Engineer: The target is the NadR/Ttd14 AAA domain-containing protein, with the sequence MNTVCVNFMGAPGVGKTTMAALVFAELKLRNRTAEWVGEYAKKLVYLKRFEDLNNQYMVSSKQADLFDALKGLVEFIVTDGALAHGLYYNQFNPDNTSDVAKTHAAILRRHSNHVNINILLERGDFPYEVTGRYQTEEKARAMDEELKNYLAKDCKLTLHIFKSDTSNVAQIVDHIEKLTAQGNNNNDTTAAGATSNADGCVSRPEEQTNCS

The starting minibinder is QDDDDDDEDFEDVLKDFKKFLKRFRKAFGGNGDFFGGDSLFDNVENLLSRVTTIKQLASLMFIVFQIFFDIFPDSGFKLEFDDIFFFFFRFFA

This is the structural model for those sequences.
């Protein structure tokens, strides 16, 4: 079974968890086999393990282990804790205690072990009740642009962009199913790491078992 | 070994979850939440109308709590997804 990771990405407050959850539910109601993988970092916050949270190498490794555990068992993994989102945190978190270059390479390698559909959510038009919220929105939209540019331009990820609006859930699921139906021609060849520049030539078929 | 208990559990759980959502919608649906309360609750109601198995219902209940935690991070819900499922199954009235 060829498992597809559906990765929902976006800056805080964009609605990433809500949209991912609704897409997951729609897939399940369409009788697809799907499993939810949450953001491991949220677990560390709940457990108050804040020093561990700053070790991006460990956080991303644990996140990748969650995806590896489900590979080949279901048609879809739906997540709000994308491995590729860790590239952004690795680069821009000033408290990151891990080696940035090694962690970046490790995240890309673990990401390339999976067939991925990367969905970047654009911030929606939500009601604002306080005048100060426009200034907060400006900072949030600046972070939205920084995240998009870093992932698309610097990390060279293919991003499928949708507005964060619950009316788009069916359209997103239709898009995922269409891409997956075409997958033997588009994803199968590229998912083997043929499109990864530096790491794509390394022997990577066995790495899934070593990280369990 | 028959699944009669599963069918009764499904209908009882579905009934209780609908009551929970109705009360939650009344309390929070008009407060200008992250997605506009009516649109979110309309989506959840649509999903509920299509649920036919206890597994689907459990998945939907789990996801609803993930959404509520995202919207209301200071609500006191600080449960892992497994704990949320177990909480609904054990402590849901």
């Amino acid at each position: 079974m060829n498992t597809v990771c559906v990765n929902f990405m976006g800056a805080p407050g964009v609605g990433k968890t809500t949209m991912a959850a609704l897409v997951f539910a729609e897939l399940k109601l369409r009788n697809r086999t799907a499993e939810w993988v949450g953001e491991y970092a949220k677990k560390l916050v709940y457990l108050k393990r804040f020093e561990d949270l700053n070790n991006q190498y460990m956080v991303s490794s644990k996140q990748a282990d969650l995806f590896d555990a489900l590979k080949g068992l279901v048609e879809f993994i739906v997540t709000d804790g994308a491995l590729a989102h860790g590239l952004y945190y690795n680069q821009f978190n000033p408290d990151n205690t891990s080696d940035v270059a090694k962690t970046h390479a490790a995240i890309l390698r673990r990401h390339s072990n999976h067939v991925n559909i990367n969905i970047l959510l654009e911030r929606g038009d939500f009601p604002y009740e306080v005048t100060g919220r426009y200034q907060t929105e400006e900072k949030a939209r600046a972070m939205d642009e920084e995240l998009k540019n870093y992932l698309a331009k610097d990390c060279k990820l293919t991003l499928h962009i949708f507005k964060s609006d619950t009316s788009n859930v069916a359209q997103i699921v239709d898009h995922i199913e269409k891409l997956t139906a075409q997958g033997n021609n588009n994803n199968d060849t590229t998912a083997a790491g043929a499109t990864s520049n530096a790491d794509g030539c390394v022997s990577r078929p066995e790495e899934q078992t070593n990280c369990s | 070994q028959d699944d009669d208990d599963d069918d009764e559990d499904f209908e009882d759980v579905l009934k209780d979850f609908k009551k929970f959502l109705k009360r939650f919608r009344k309390a929070f649906g008009g407060n200008g939440d992250f997605f506009g309360g009516d649109s979110l609750f309309d989506n959840v109601e649509n999903l509920l109308s299509r649920v036919t198995t206890i597994k689907q219902l459990a998945s939907l209940m789990f996801i609803v709590f993930q959404i509520f935690f995202d919207i209301f991070p200071d609500s006191g819900f600080k449960l892992e997804f497994d704990d949320i499922f177990f909480f609904f199954f054990r402590f849901f009235a």

Analyst: Every structure and outcome here is a computed prediction, not a measurement.

Engineer: What does S59A do in the binder's third helix?

Analyst: It ranks about the same, so the template stays. Serine rests against target K28, while alanine only grazes it. Elsewhere, binder Q56 gains a hydrogen bond to target N31 and binder L47 leaves target A25. The serine hydroxyl seems dispensable.

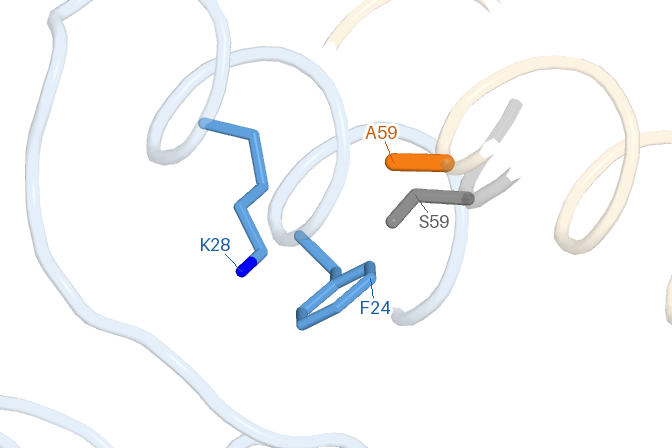
S59A beside target F24 and K28, with the old side chain gray, the new one orange and target residues blue. Each close-up shows one of several predicted models, with close polar atoms joined by dashes; only those that persist from model to model count as bonds in the text.

Engineer: And Q66N, in the same helix?

Analyst: That ranks far worse. Glutamine only brushes target T17 and W36, yet with asparagine no reliable binding pose emerges. The amide's longer reach may matter, but such light contacts don't explain the loss.

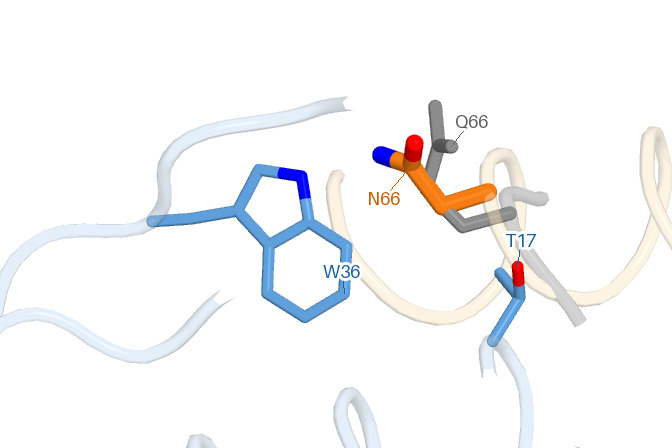
Q66N with target T17 and W36.

Engineer: How does F62L fare?

Analyst: Worse. Phenylalanine lies against W36 on a target strand, and the leucine mutant has no dependable pose. A broad aromatic ring probably suits the tryptophan better than a smaller, branched group.

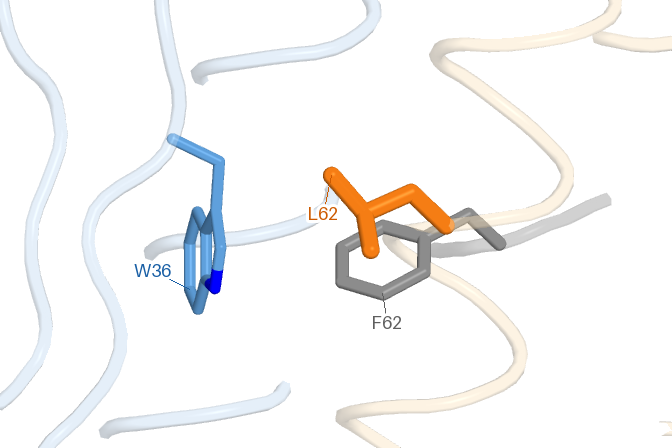
F62L with target W36.

Engineer: What about L47M, in the second helix?

Analyst: It ranks better and becomes the template. Leucine contacts A25 and L29 on a target helix. Methionine keeps both and adds L22, perhaps because its flexible, unbranched chain extends farther along this nonpolar patch. Binder Q56 gains hydrogen bonds to target N31 and the K28 backbone. Binder I63 trades target W36 for A25, and binder N43 loses its hydrogen bond to target T166.

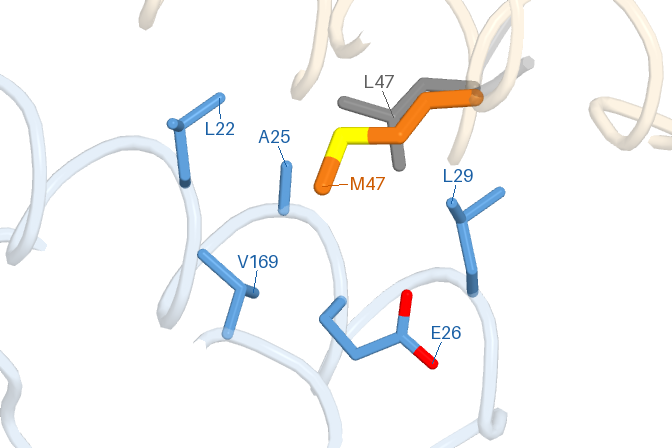
L47M with target L22, A25, E26, L29 and V169.

Engineer: What happens with R50H+I67Q?

Analyst: The mutant ranks far worse, with no trustworthy pose. In the template, R50 in the second helix forms a salt bridge with target E26 and leans on L29, while I67 in the third covers target T18 and A21. Histidine is shorter and mostly neutral, and glutamine is polar, so either could be responsible.

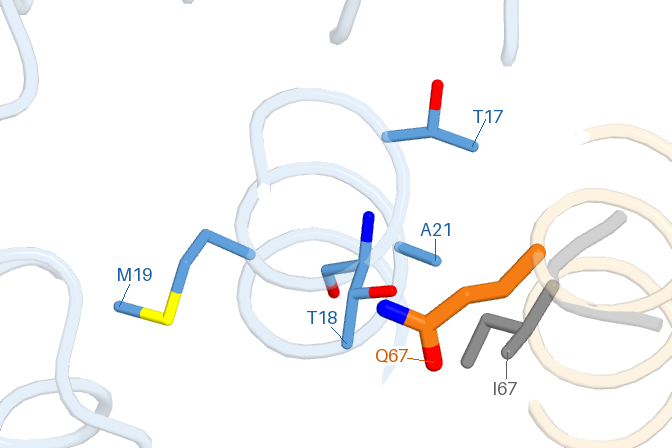
I67Q, overlaid on the template's pose, with target T17, T18, M19 and A21.

Engineer: And L40P+S59H?

Analyst: The ranking hardly moves, and the template is unchanged. Leucine in the second helix touches target L22, whereas proline meets T18 and T166. Histidine keeps serine's contact with target K28 and adds F24. Elsewhere, binder N43 regains its bond to target T166, but binder F35 leaves target F126 and binder Q56 loses its bond to target N31. These and other gains and losses may cancel.

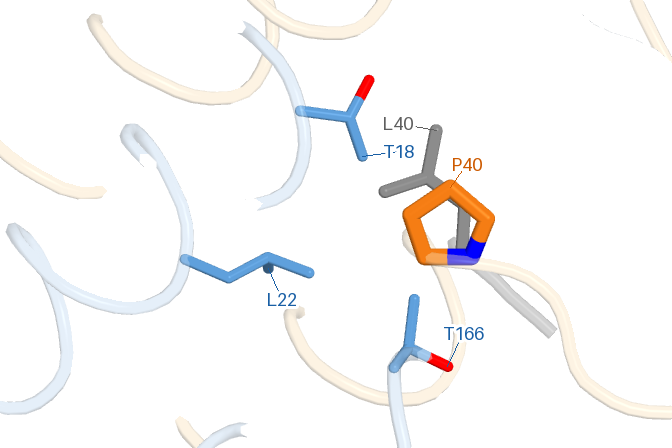
L40P with target T18, L22 and T166.

Engineer: How about S39D+L40N, both in the second helix?

Analyst: This pair ranks worse. Serine's hydrogen bond to target T166 and leucine's packing against target L22 both fade to glancing contacts. The pose shifts, with binder N43 bonding to target T166 and binder F35 leaving target F126. Losing the hydroxyl, the nonpolar side chain or both could be the cause.

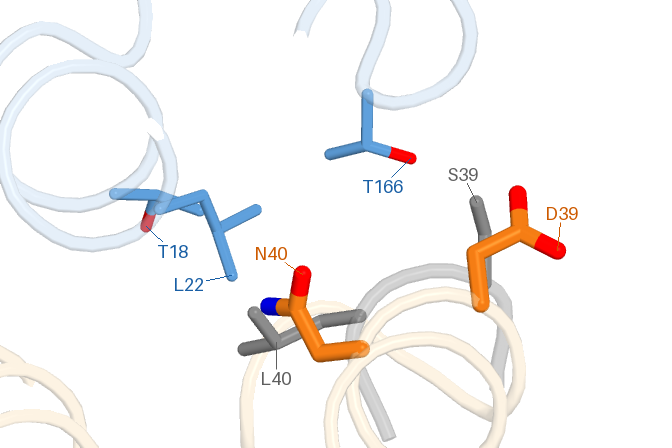
S39D+L40N with target T18, L22 and T166.

Engineer: What comes of the loop replacements G36V+V51M?

Analyst: They rank far worse. Binder G36 has no lasting target contact, V51 just skims target L29, and the mutant cannot be placed with confidence. Valine may restrict a backbone that needs glycine's freedom, or methionine may crowd its surroundings, but the contacts don't settle it.

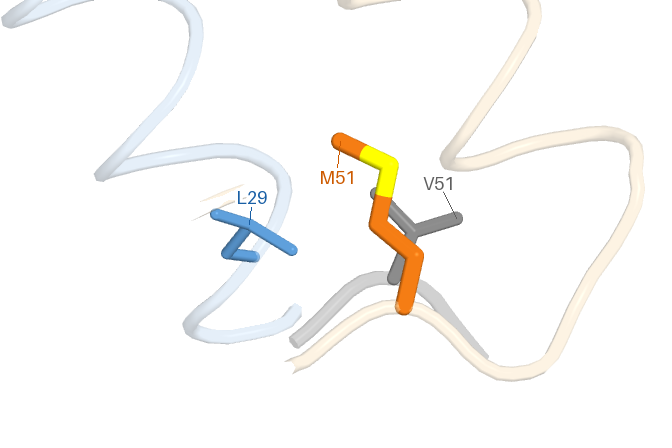
V51M with target L29.

Engineer: And P73A, in the loop after the third helix?

Analyst: It ranks level with the template and isn't kept. Proline makes no consistent target contact and alanine scarcely reaches target Y46, so this position looks peripheral.

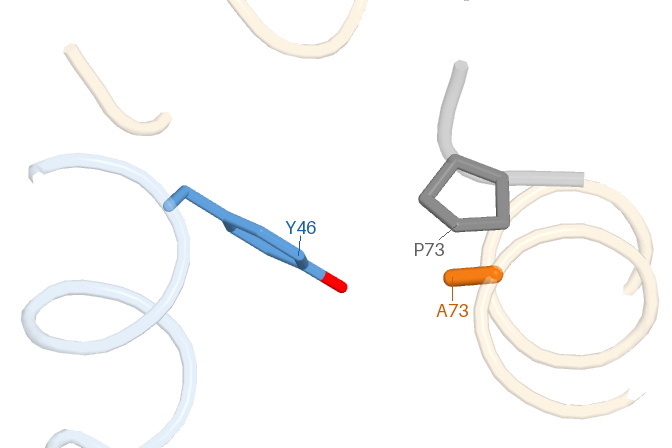
P73A with target Y46.

Engineer: What does R50E+I67R give?

Analyst: A far worse ranking, and no credible pose. Glutamate would put a negative charge beside target E26, where arginine forms the salt bridge. At 67, a long, charged side chain replaces the isoleucine against target T18 and A21. Both look unfavorable, though their effects can't be separated.

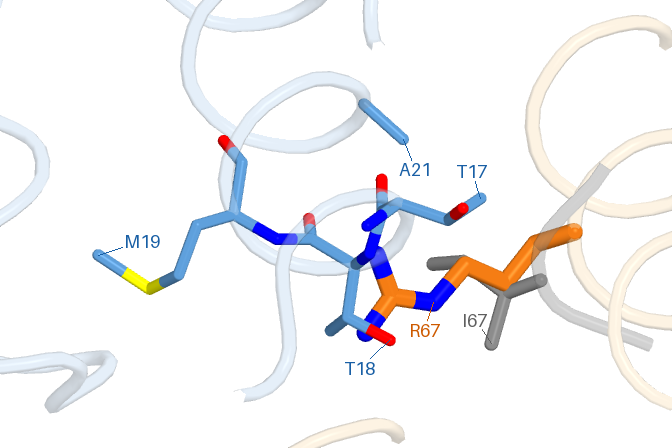
I67R, overlaid on the template's pose, with target T17, T18, M19 and A21.

Engineer: What about R50K alone?

Analyst: It too ranks far worse. Lysine keeps the positive charge, yet the prediction finds no convincing pose. Charge alone therefore seems insufficient. Arginine's reach and its flat guanidinium group may be needed to pair with target E26 while lying against L29.

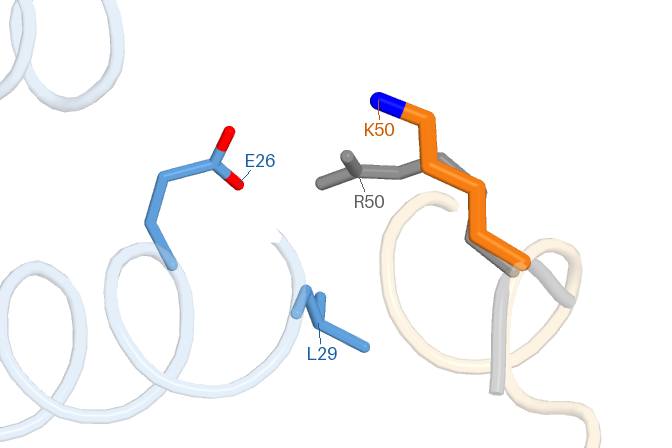
R50K with target E26 and L29.

Engineer: How does D33T+F34M do, in the loop before the second helix?

Analyst: It ranks better, and both replacements enter the template. Aspartate has no stable target contact, and threonine only grazes target V130. Phenylalanine skims target F126, P127 and V130, whereas methionine settles against F126 and T131. Binder F35 also picks up target S164 and D165. A flexible side chain may fit these target loops more closely, though removing the negative charge could contribute too.

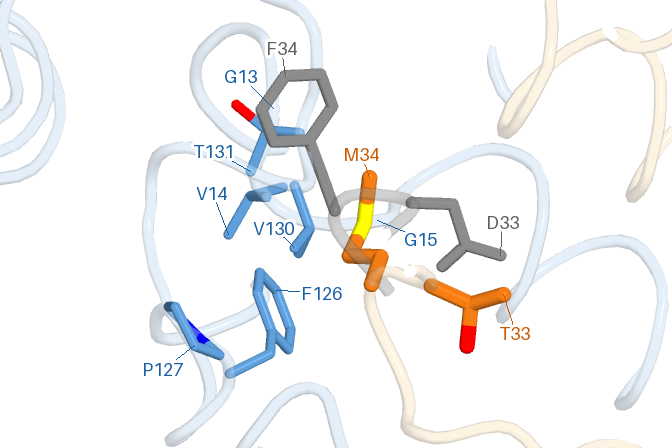
D33T+F34M with target G13, V14, G15, F126, P127, V130 and T131.

Engineer: And I67L?

Analyst: Leucine ranks worse. In the current template, isoleucine spans target T18, A21 and L22, but leucine retains only T18. Binder M34 also loses target T131. The two side chains are equal in size and both hydrophobic, so isoleucine's branching near the backbone probably fits this surface better.

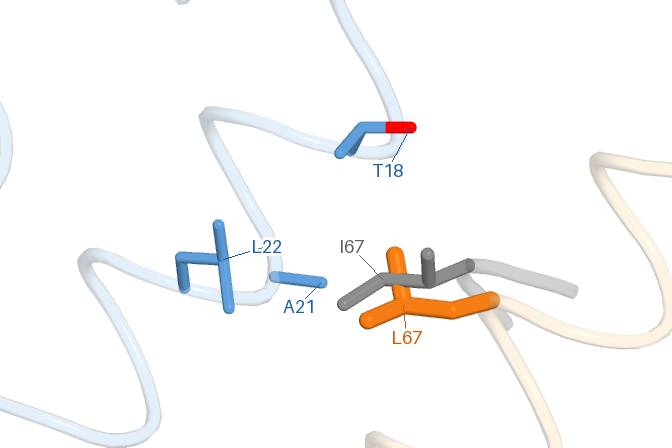
I67L with target T18, A21 and L22.

Engineer: What happens with M47F+R50E?

Analyst: That mutant ranks far worse and has no well-defined pose. Methionine now lies along target L22, A25, E26 and L29, where a rigid ring might fit poorly. But losing arginine's salt bridge to target E26 could be enough, so this says little about phenylalanine itself.

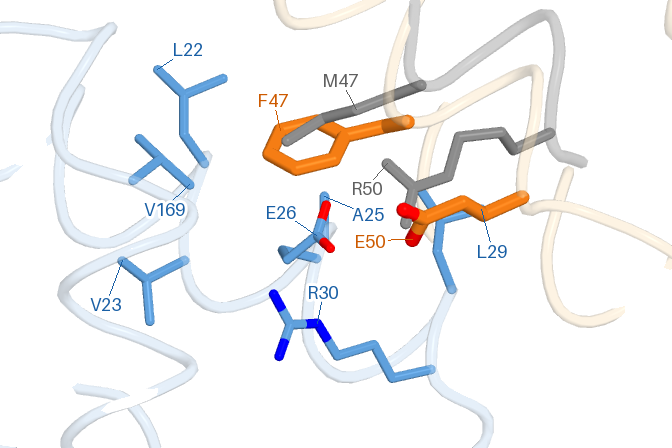
M47F+R50E, overlaid on the template's pose, with target L22, V23, A25, E26, L29, R30 and V169.

Engineer: And I63A, in the third helix?

Analyst: Alanine ranks better and joins the template. Isoleucine touches target A21, F24 and A25, while alanine keeps only A21. Neighboring binder F62 gains target F24, though binder M34 loses target T131 and binder F35 loses target S164. The smaller side chain may relieve crowding and let the F62 ring settle in.

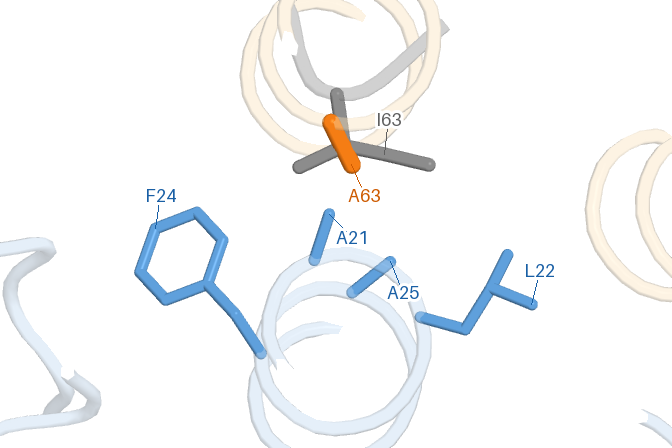
I63A with target A21, L22, F24 and A25.

Engineer: Which design is best overall?

Analyst: The one carrying D33T+F34M+L47M+I63A. It ranks far better than the start and has a confidently predicted interface. Its sequence is QDDDDDDEDFEDVLKDFKKFLKRFRKAFGGNGTMFGGDSLFDNVENMLSRVTTIKQLASLMFAVFQIFFDIFPDSGFKLEFDDIFFFFFRFFA

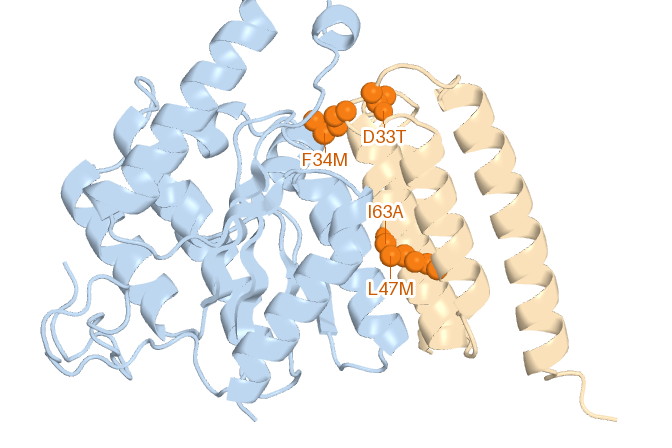
The final complex, with the target pale blue, the binder pale orange and side chains that differ from the start as orange spheres.

Engineer: What does this target want from a binder?

Analyst: The predictions favor closely fitted nonpolar side chains along the target helix from T17 to L29. In the binder, that means flexible methionine at 47, isoleucine at 67 and a small alanine at 63, beside an aromatic F62 against target F24 and W36. They also favor arginine at 50 for target E26 and glutamine at 66 beside target W36.

In the binder's loop, M34, introduced together with T33, meets target F126, while F35 covers target G15, T18, M19, D165 and T166. Binder S39 and N43 hydrogen-bond to target T166, and binder Q56 to target N31 and the nearby backbone. Binder positions 59 and 73 appear tolerant.

The predictions disfavor even the conservative replacements R50K, F62L, Q66N and I67L, along with the pairs S39D+L40N and G36V+V51M. Polar or charged residues at 67 also look risky, though they appear only alongside a replacement of R50.